# Tuning a minibinder against carboxymuconolactone decarboxylase

This site on a bacterial carboxymuconolactone decarboxylase poses a mixed chemical problem. Its helices display nonpolar side chains, which favor burial, alongside arginines, whose charged tips need water or a polar partner. Proline-containing loops border them. An 87-residue helical minibinder has to accommodate all of these at once.

Target sequence: MSAREQPSSVSDAPSVKLPPHAVDVAREHPGLWQAFQKLGEEVSNAGPLDARTRRLVHLAYAIAAGSEGATHSHARRALADGISPAELDHVALLAITTAGWGQAMKGLSWVRDVTQAKPAPR

Starting binder: MKMLLELFDGDEELAEAIVKYAADKYGLDSEEAELVVDAAAYAMFAADGLLSDEELEEYKKFKKKSKKYKKYVKELVNFIESYYDLV

This is the structural model for those sequences.
Amino acid sequence: MSAREQPSSVSDAPSVKLPPHAVDVAREHPGLWQAFQKLGEEVSNAGPLDARTRRLVHLAYAIAAGSEGATHSHARRALADGISPAELDHVALLAITTAGWGQAMKGLSWVRDVTQAKPAPR
Amino acid sequence: MKMLLELFDGDEELAEAIVKYAADKYGLDSEEAELVVDAAAYAMFAADGLLSDEELEEYKKFKKKSKKYKKYVKELVNFIESYYDLV
Repeated sequence: MSAREQPSSVSDAPSVKLPPHAVDVAREHPGLWQAFQKLGEEVSNAGPLDARTRRLVHLAYAIAAGSEGATHSHARRALADGISPAELDHVALLAITTAGWGQAMKGLSWVRDVTQAKPAPR
Repeated sequence: MKMLLELFDGDEELAEAIVKYAADKYGLDSEEAELVVDAAAYAMFAADGLLSDEELEEYKKFKKKSKKYKKYVKELVNFIESYYDLV
């Protein structure tokens, strides 16, 4: 395509924040990790909620638990799956009355780290 | 540095842990493991639409370099993303 705008860099995007010890446990104890993954599959399949709905519910849990990494991850994947920034904002706003205003504002900020990340310049 | 450090916001301890995980899991030396992890980072940013045109060209080159490890790259992306599907 044409040369156009200012340089863009992936450094403007939110990062993946995994606890390093979780990676170490998966490496050192692959059986524990495999069992945990199987548990996750069973949980996902335990009821009728579709993948889109499960994505939004997991985002809500991440916000309520105060996990920046989980919130970024679920928001990023939700956007990739076509869930709108407005829907993600709404999940964070719902936390106002259930997890508290302060926690909801952290969640909204973390969602917006993802939804307002600068894309490649055009 | 490579795209893997960008994915982890310069967290060298986390980046090393992921490289070590890939090396152990796939029986790779350290250079091969870094290639696989870097390819996974590129793939994740590409899927999110976050790569510049220049970075997309680098991704295409990395995809060729890592072609024989394509399965490992996919599994590694799933590992990184699935942690948060489970918590």

All structures and binding outcomes here are computed predictions, with no experimental measurement behind them. Each round mutates the running best and is compared with it. Target residues are always labeled as such, and all others belong to the binder.

## Round 1: F79S

Against the target, F79S makes for a worse predicted binder. F79, in helix 5, rests against target V23, A26 and W33, and with serine there the binder has no reliable placement. A small hydroxyl side chain probably leaves this nonpolar patch uncovered.

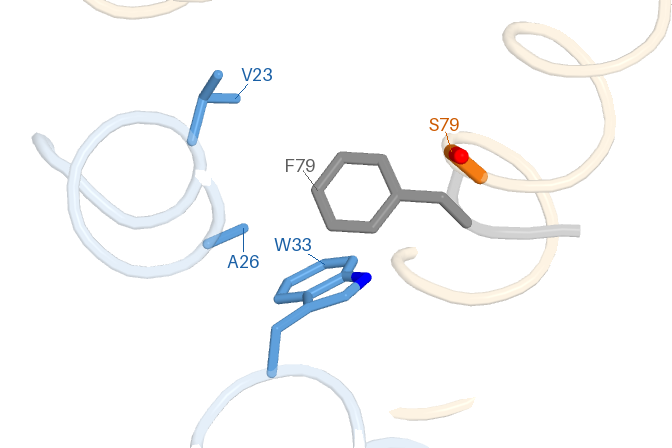
F79S beside target V23, A26 and W33, with the old side chain gray, the new one orange and target residues blue. In every panel, a dashed line is a polar contact in that particular model; the text goes by what most predictions agree on, which may be fewer bonds.

## Round 2: L86V

Under L86V, predicted affinity goes down. L86, also in helix 5, touches target F36 and Q37, while the variant cannot be placed with confidence. Valine is shorter and less suited to a helix, and either property could contribute.

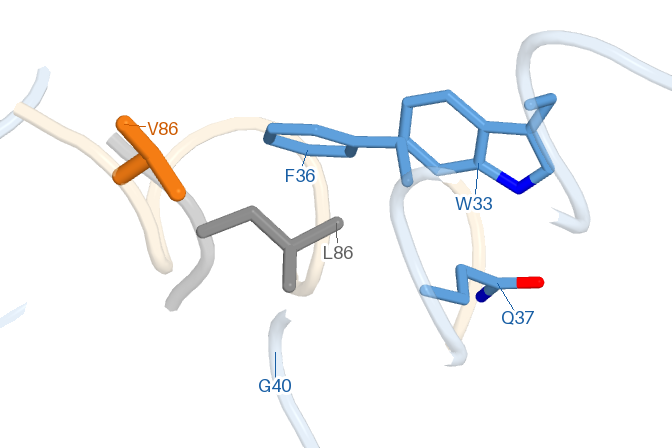
L86V with target W33, F36 and Q37.

## Round 3: F45Y

The F45Y form is expected to grip the target about as tightly. F45 in helix 3 touches target V10, whereas tyrosine finds no steady partner, suggesting that this contact matters little. The starting design remains the running best.

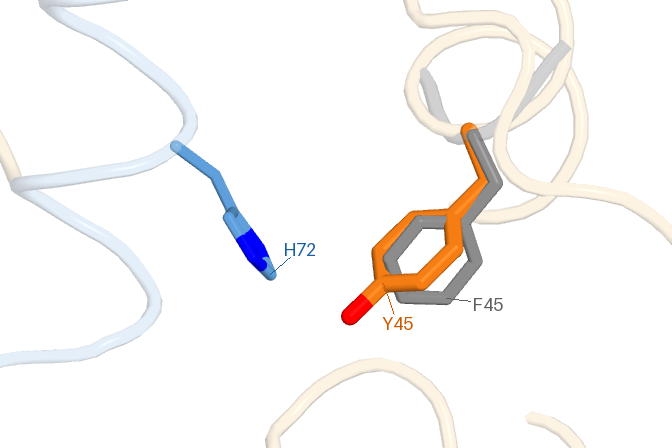
F45Y near target H72, with the old binder laid onto the new pose.

## Round 4: E55Q

Introduced into this binder, E55Q is a predicted improvement. In helix 4, glutamate only grazes target V10, and glutamine grazes target V10 and A120. Elsewhere, E13, L14 and A17 gain contact with target P20. Removing a negative charge may help, but the local contacts do not explain the gain. E55Q is carried forward.

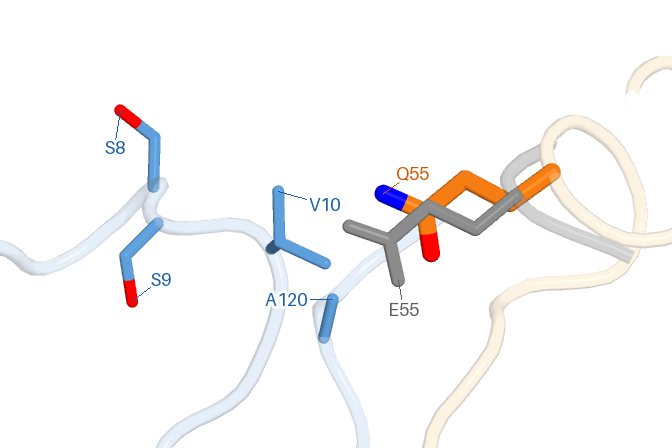
E55Q with target S8, S9, V10 and A120.

## Round 5: F79L

Carrying F79L, the binder forms a modelled interaction far weaker than that of the running best. The ring that meets target V23, A26 and W33 is gone, and no dependable pose emerges. Leucine is nonpolar too, so reach or shape apparently matters here.

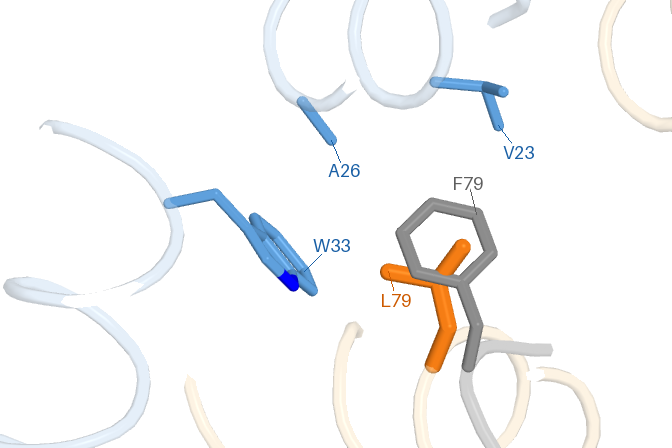
F79L beside target V23, A26 and W33.

## Round 6: K20E and E81S

Together, K20E and E81S make for a far worse predicted binder. K20 in helix 2 lies against target R27, and the backbone of E81 in helix 5 hydrogen-bonds to target R77. Glutamate near an arginine sounds attractive, but the variant's placement is uncertain, and neither mutation can be blamed individually.

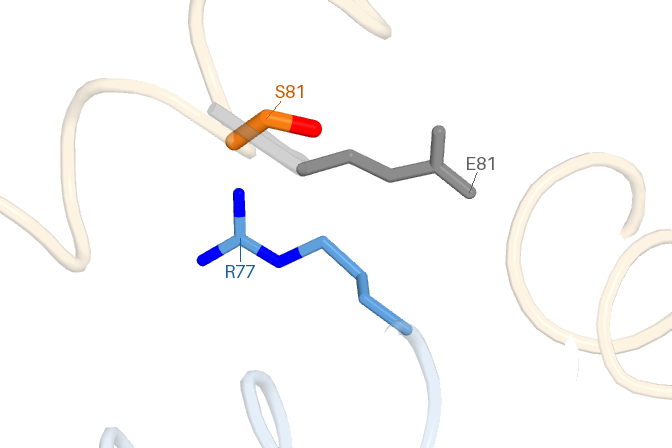
E81S beside target R77.

## Round 7: I18Y and F79I

Under I18Y and F79I, computed affinity falls sharply. I18 in helix 2 and F79 both touch target V23, and the variant has no trustworthy pose. Enlarging one while shrinking the other may spoil their shared surface, though the effects cannot be separated.

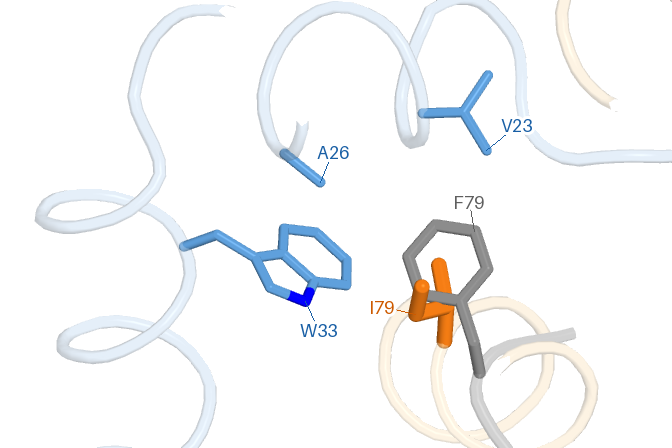
F79I beside target V23, A26 and W33.

## Round 8: D48S

The D48S form is predicted to grip the target more tightly. D48 in helix 3 makes a salt bridge with target R76, whereas serine stays against that arginine and hydrogen-bonds to its backbone. The binder shifts: L7 and F8 leave target V16, D9 hydrogen-bonds to target H72, D11 pairs with target K17, and L50 meets target R76. The smaller side chain may permit a seating worth more than the lost salt bridge. D48S is kept.

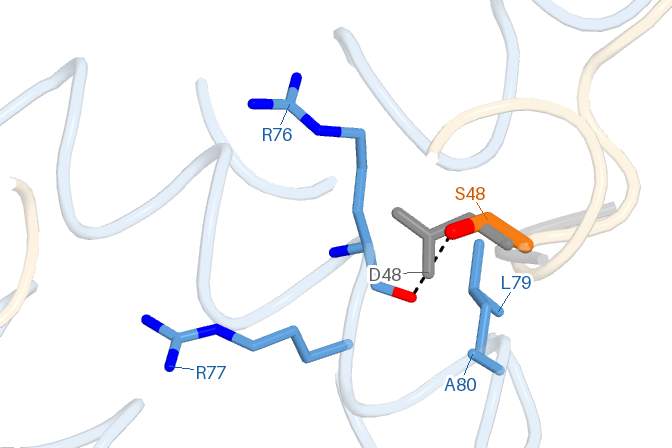
D48S with target R76, R77, L79 and A80, the old binder laid onto the new pose.

## Round 9: E81Y

E81Y is an improvement for predicted binding. Both residues lie against target R77, but an aromatic ring offers arginine a broad face, which may suit it better. L50 also gains contact with target L79, while V87 leaves target S67 and A70. E81Y joins the running best.

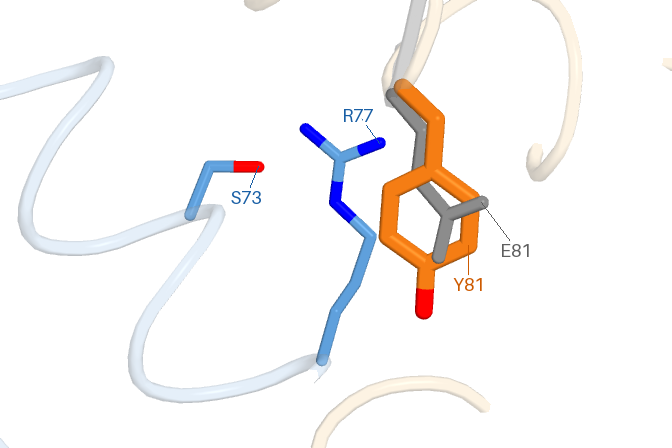
E81Y with target S73 and R77.

## Round 10: L50Q

Carrying L50Q, the binder forms a weaker predicted interaction than the running best. The loop residue L50 touches target R76 and L79. Glutamine gives up the latter, reaches target P119, and hydrogen-bonds to target R76 and the backbone of target V114. However, S48 loses its hydrogen bond and Y83 leaves target W33, so the new bonds may not repay their cost. The mutation is set aside.

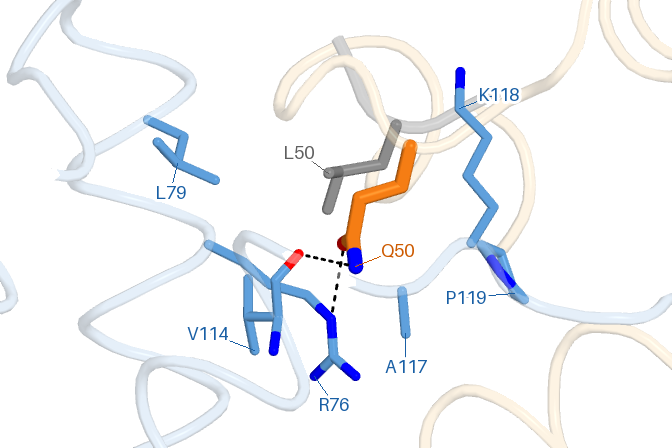
L50Q with target R76, L79, V114 and P119.

## Round 11: M44I and L50Q

Against the target, M44I with L50Q makes for a better predicted binder. M44 in helix 3 has no steady target partner, and isoleucine only brushes target R76. Q50 makes the same hydrogen bonds as in round 10, with the same losses at S48 and Y83, but M3 now meets target P119 and P121.

Since L50Q alone does worse, M44I makes the difference in this pairing, perhaps by adjusting the binder's own packing. Its effect without Q50 is unknown. Both mutations are carried forward.

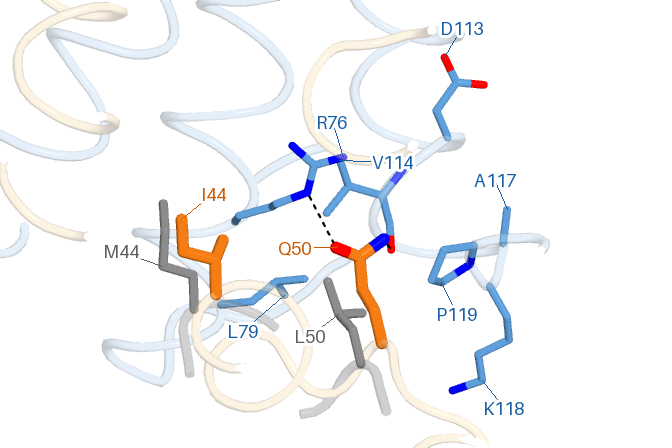
M44I and L50Q with target R76, L79, V114 and P119.

## Round 12: V87I

Under V87I, predicted affinity drops steeply. The terminal V87 nestles against target L18, S67 and A70, whereas isoleucine holds no lasting contact. This niche may have no room for an extra carbon.

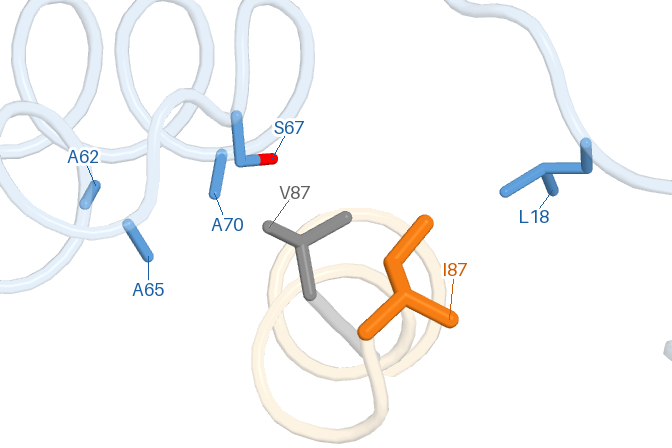
V87I with target L18, S67 and A70.

## Round 13: D9F

The D9F form is expected to grip the target far less tightly. The loop residue D9 hydrogen-bonds to target H72, although it sits near the like charge of target E68. Phenylalanine removes that repulsion and touches target H72 and D113, but cannot form the bond. This polar neighborhood seems a poor home for a nonpolar ring.

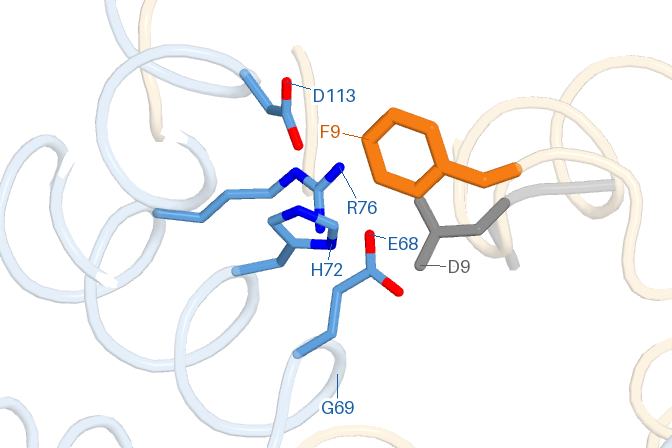
D9F with target E68, H72 and D113.

## Round 14: L7F and L51F

Introduced together, L7F and L51F are a setback for predicted binding. Position 7 in helix 1 touches target R76 either way, while loop position 51 goes from grazing target K118 to resting on target P119. Other contacts form, but M3 leaves target P121, F45 leaves target R76 and V87 leaves target L18. Added bulk may unsettle the fit, though neither ring is tested alone.

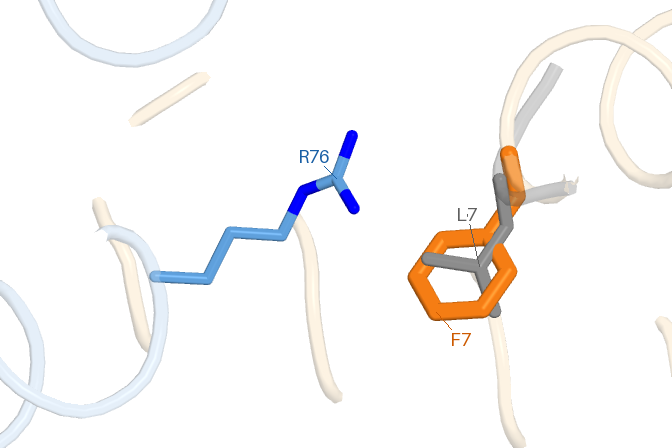
L7F beside target R76.

## Round 15: S82T

Carrying S82T, the binder forms a modelled interaction that roughly matches the running best. In helix 5, both residues touch target W33 and hydrogen-bond to target Q37, so the shared hydroxyl plausibly explains the tolerance. Threonine also reaches target F36 without evident benefit, and S82 stays.

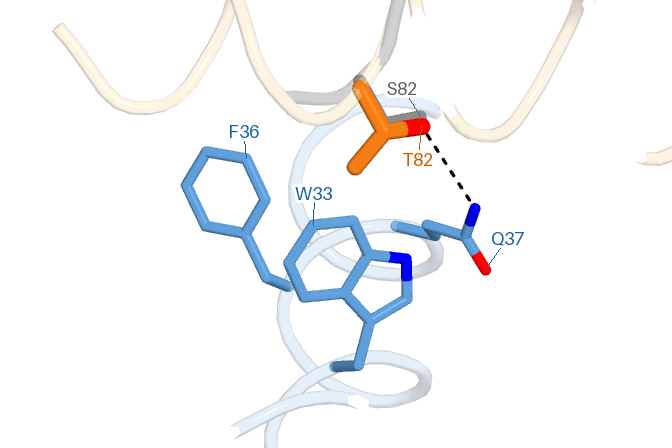
S82T with target W33, F36 and Q37.

## Round 16: Y81S

Y81S makes for a far worse predicted binder. Serine still touches target R77, and its backbone hydrogen-bonds to target S73 and R77. Yet the binder shifts, with M3 and E6 leaving target P119 for target V10 and S9, respectively. Taken with round 9, this suggests that the ring helps hold the pose.

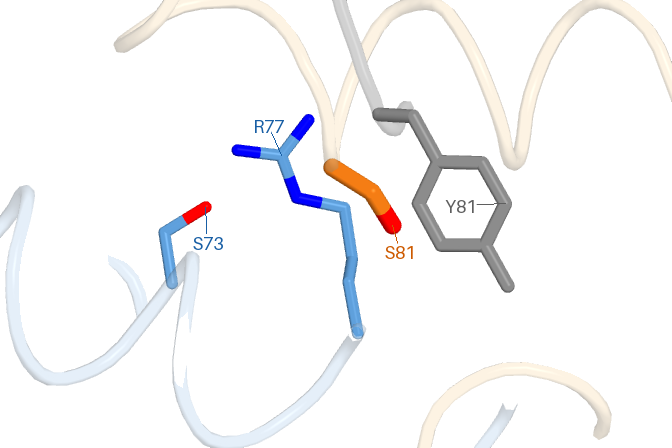
Y81S with target S73 and R77.

## Round 17: F79M

Under F79M, predicted affinity holds about steady. Methionine keeps contact with target V23 and W33, though not target A26. Its long, flexible chain may span a gap that serine and the branched residues cannot, although those were tried in earlier designs. F79 is retained.

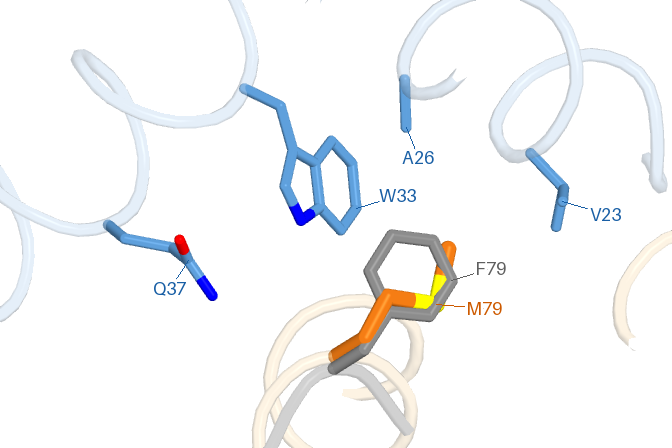
F79M with target V23, A26, W33 and Q37.

## Round 18: A17F and L51S

The form with A17F and L51S is predicted to grip far less tightly. A17 in helix 2 sits against target V23, and L51 only skims target K118. A ring could crowd position 17, but with two mutations and no credible pose, the cause remains open.

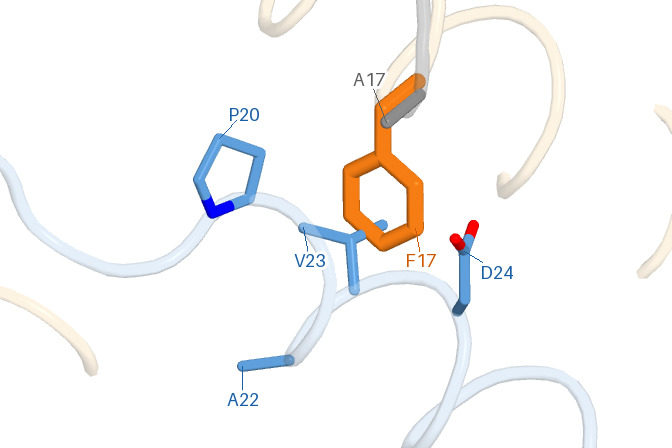
A17F with target P20, A22, V23 and D24, the variant laid onto the earlier design's pose.

## Round 19: I18L

I18L is a large setback for predicted binding. Isoleucine sits against target V23, which leucine scarcely reaches. The binder shifts, with M3 and E6 leaving target P119, and L7 and F8 returning to target V16. These side chains are isomers, so the position of the branch probably matters.

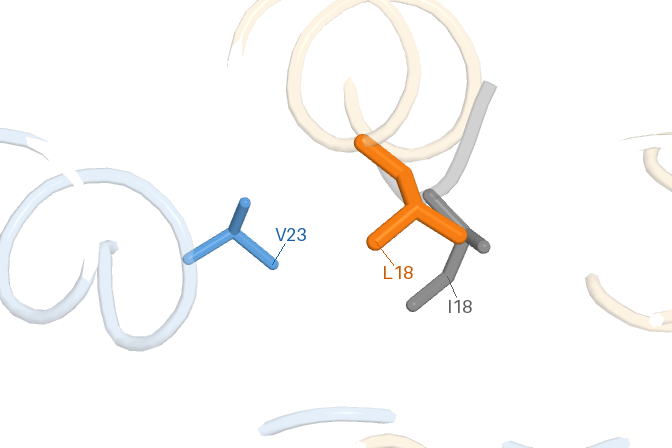
I18L beside target V23.

## What this target wants from a binder

The overall best design comes from round 11 and carries M44I, D48S, L50Q, E55Q and E81Y. It is predicted to bind far better than the start, with a confidently modelled interface.

Final binder: MKMLLELFDGDEELAEAIVKYAADKYGLDSEEAELVVDAAAYAIFAASGQLSDEQLEEYKKFKKKSKKYKKYVKELVNFIYSYYDLV

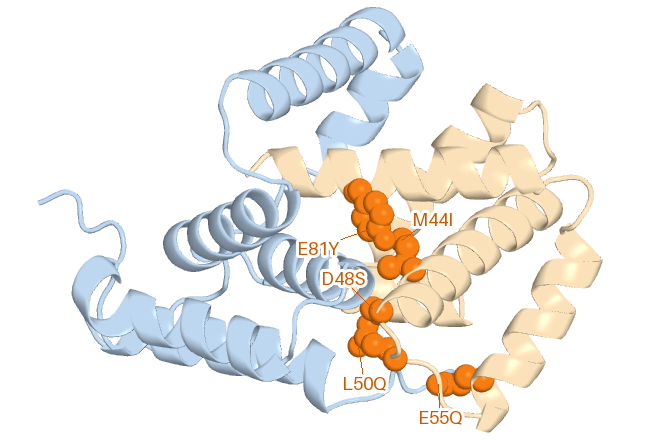
The final complex, with the target pale blue, the binder pale orange and side chains that differ from the start as orange spheres.

The predictions favor closely fitted nonpolar side chains: isoleucine at 18 against target V23, phenylalanine or methionine at 79 against target V23 and W33, leucine at 86 against target F36, and valine at 87 against target L18 and A70.

Around target R76 and R77, they favor neutral residues over the original acids at two positions, a small serine at 48 and an aromatic tyrosine at 81, while D85 keeps its salt bridge to target R77. Among the other polar positions, they favor aspartate at 9 facing target H72 and glutamine at 55 by the backbone of target P119, and accept serine or threonine at 82 facing target Q37. Glutamine at 50 is favored only alongside isoleucine at 44.

The predictions argue against serine at 79 or 81, phenylalanine at 9, and paired rings at 7 and 51. They also warn against treating leucine, isoleucine and valine as interchangeable, since such swaps at 18, 86 and 87 all weaken computed binding.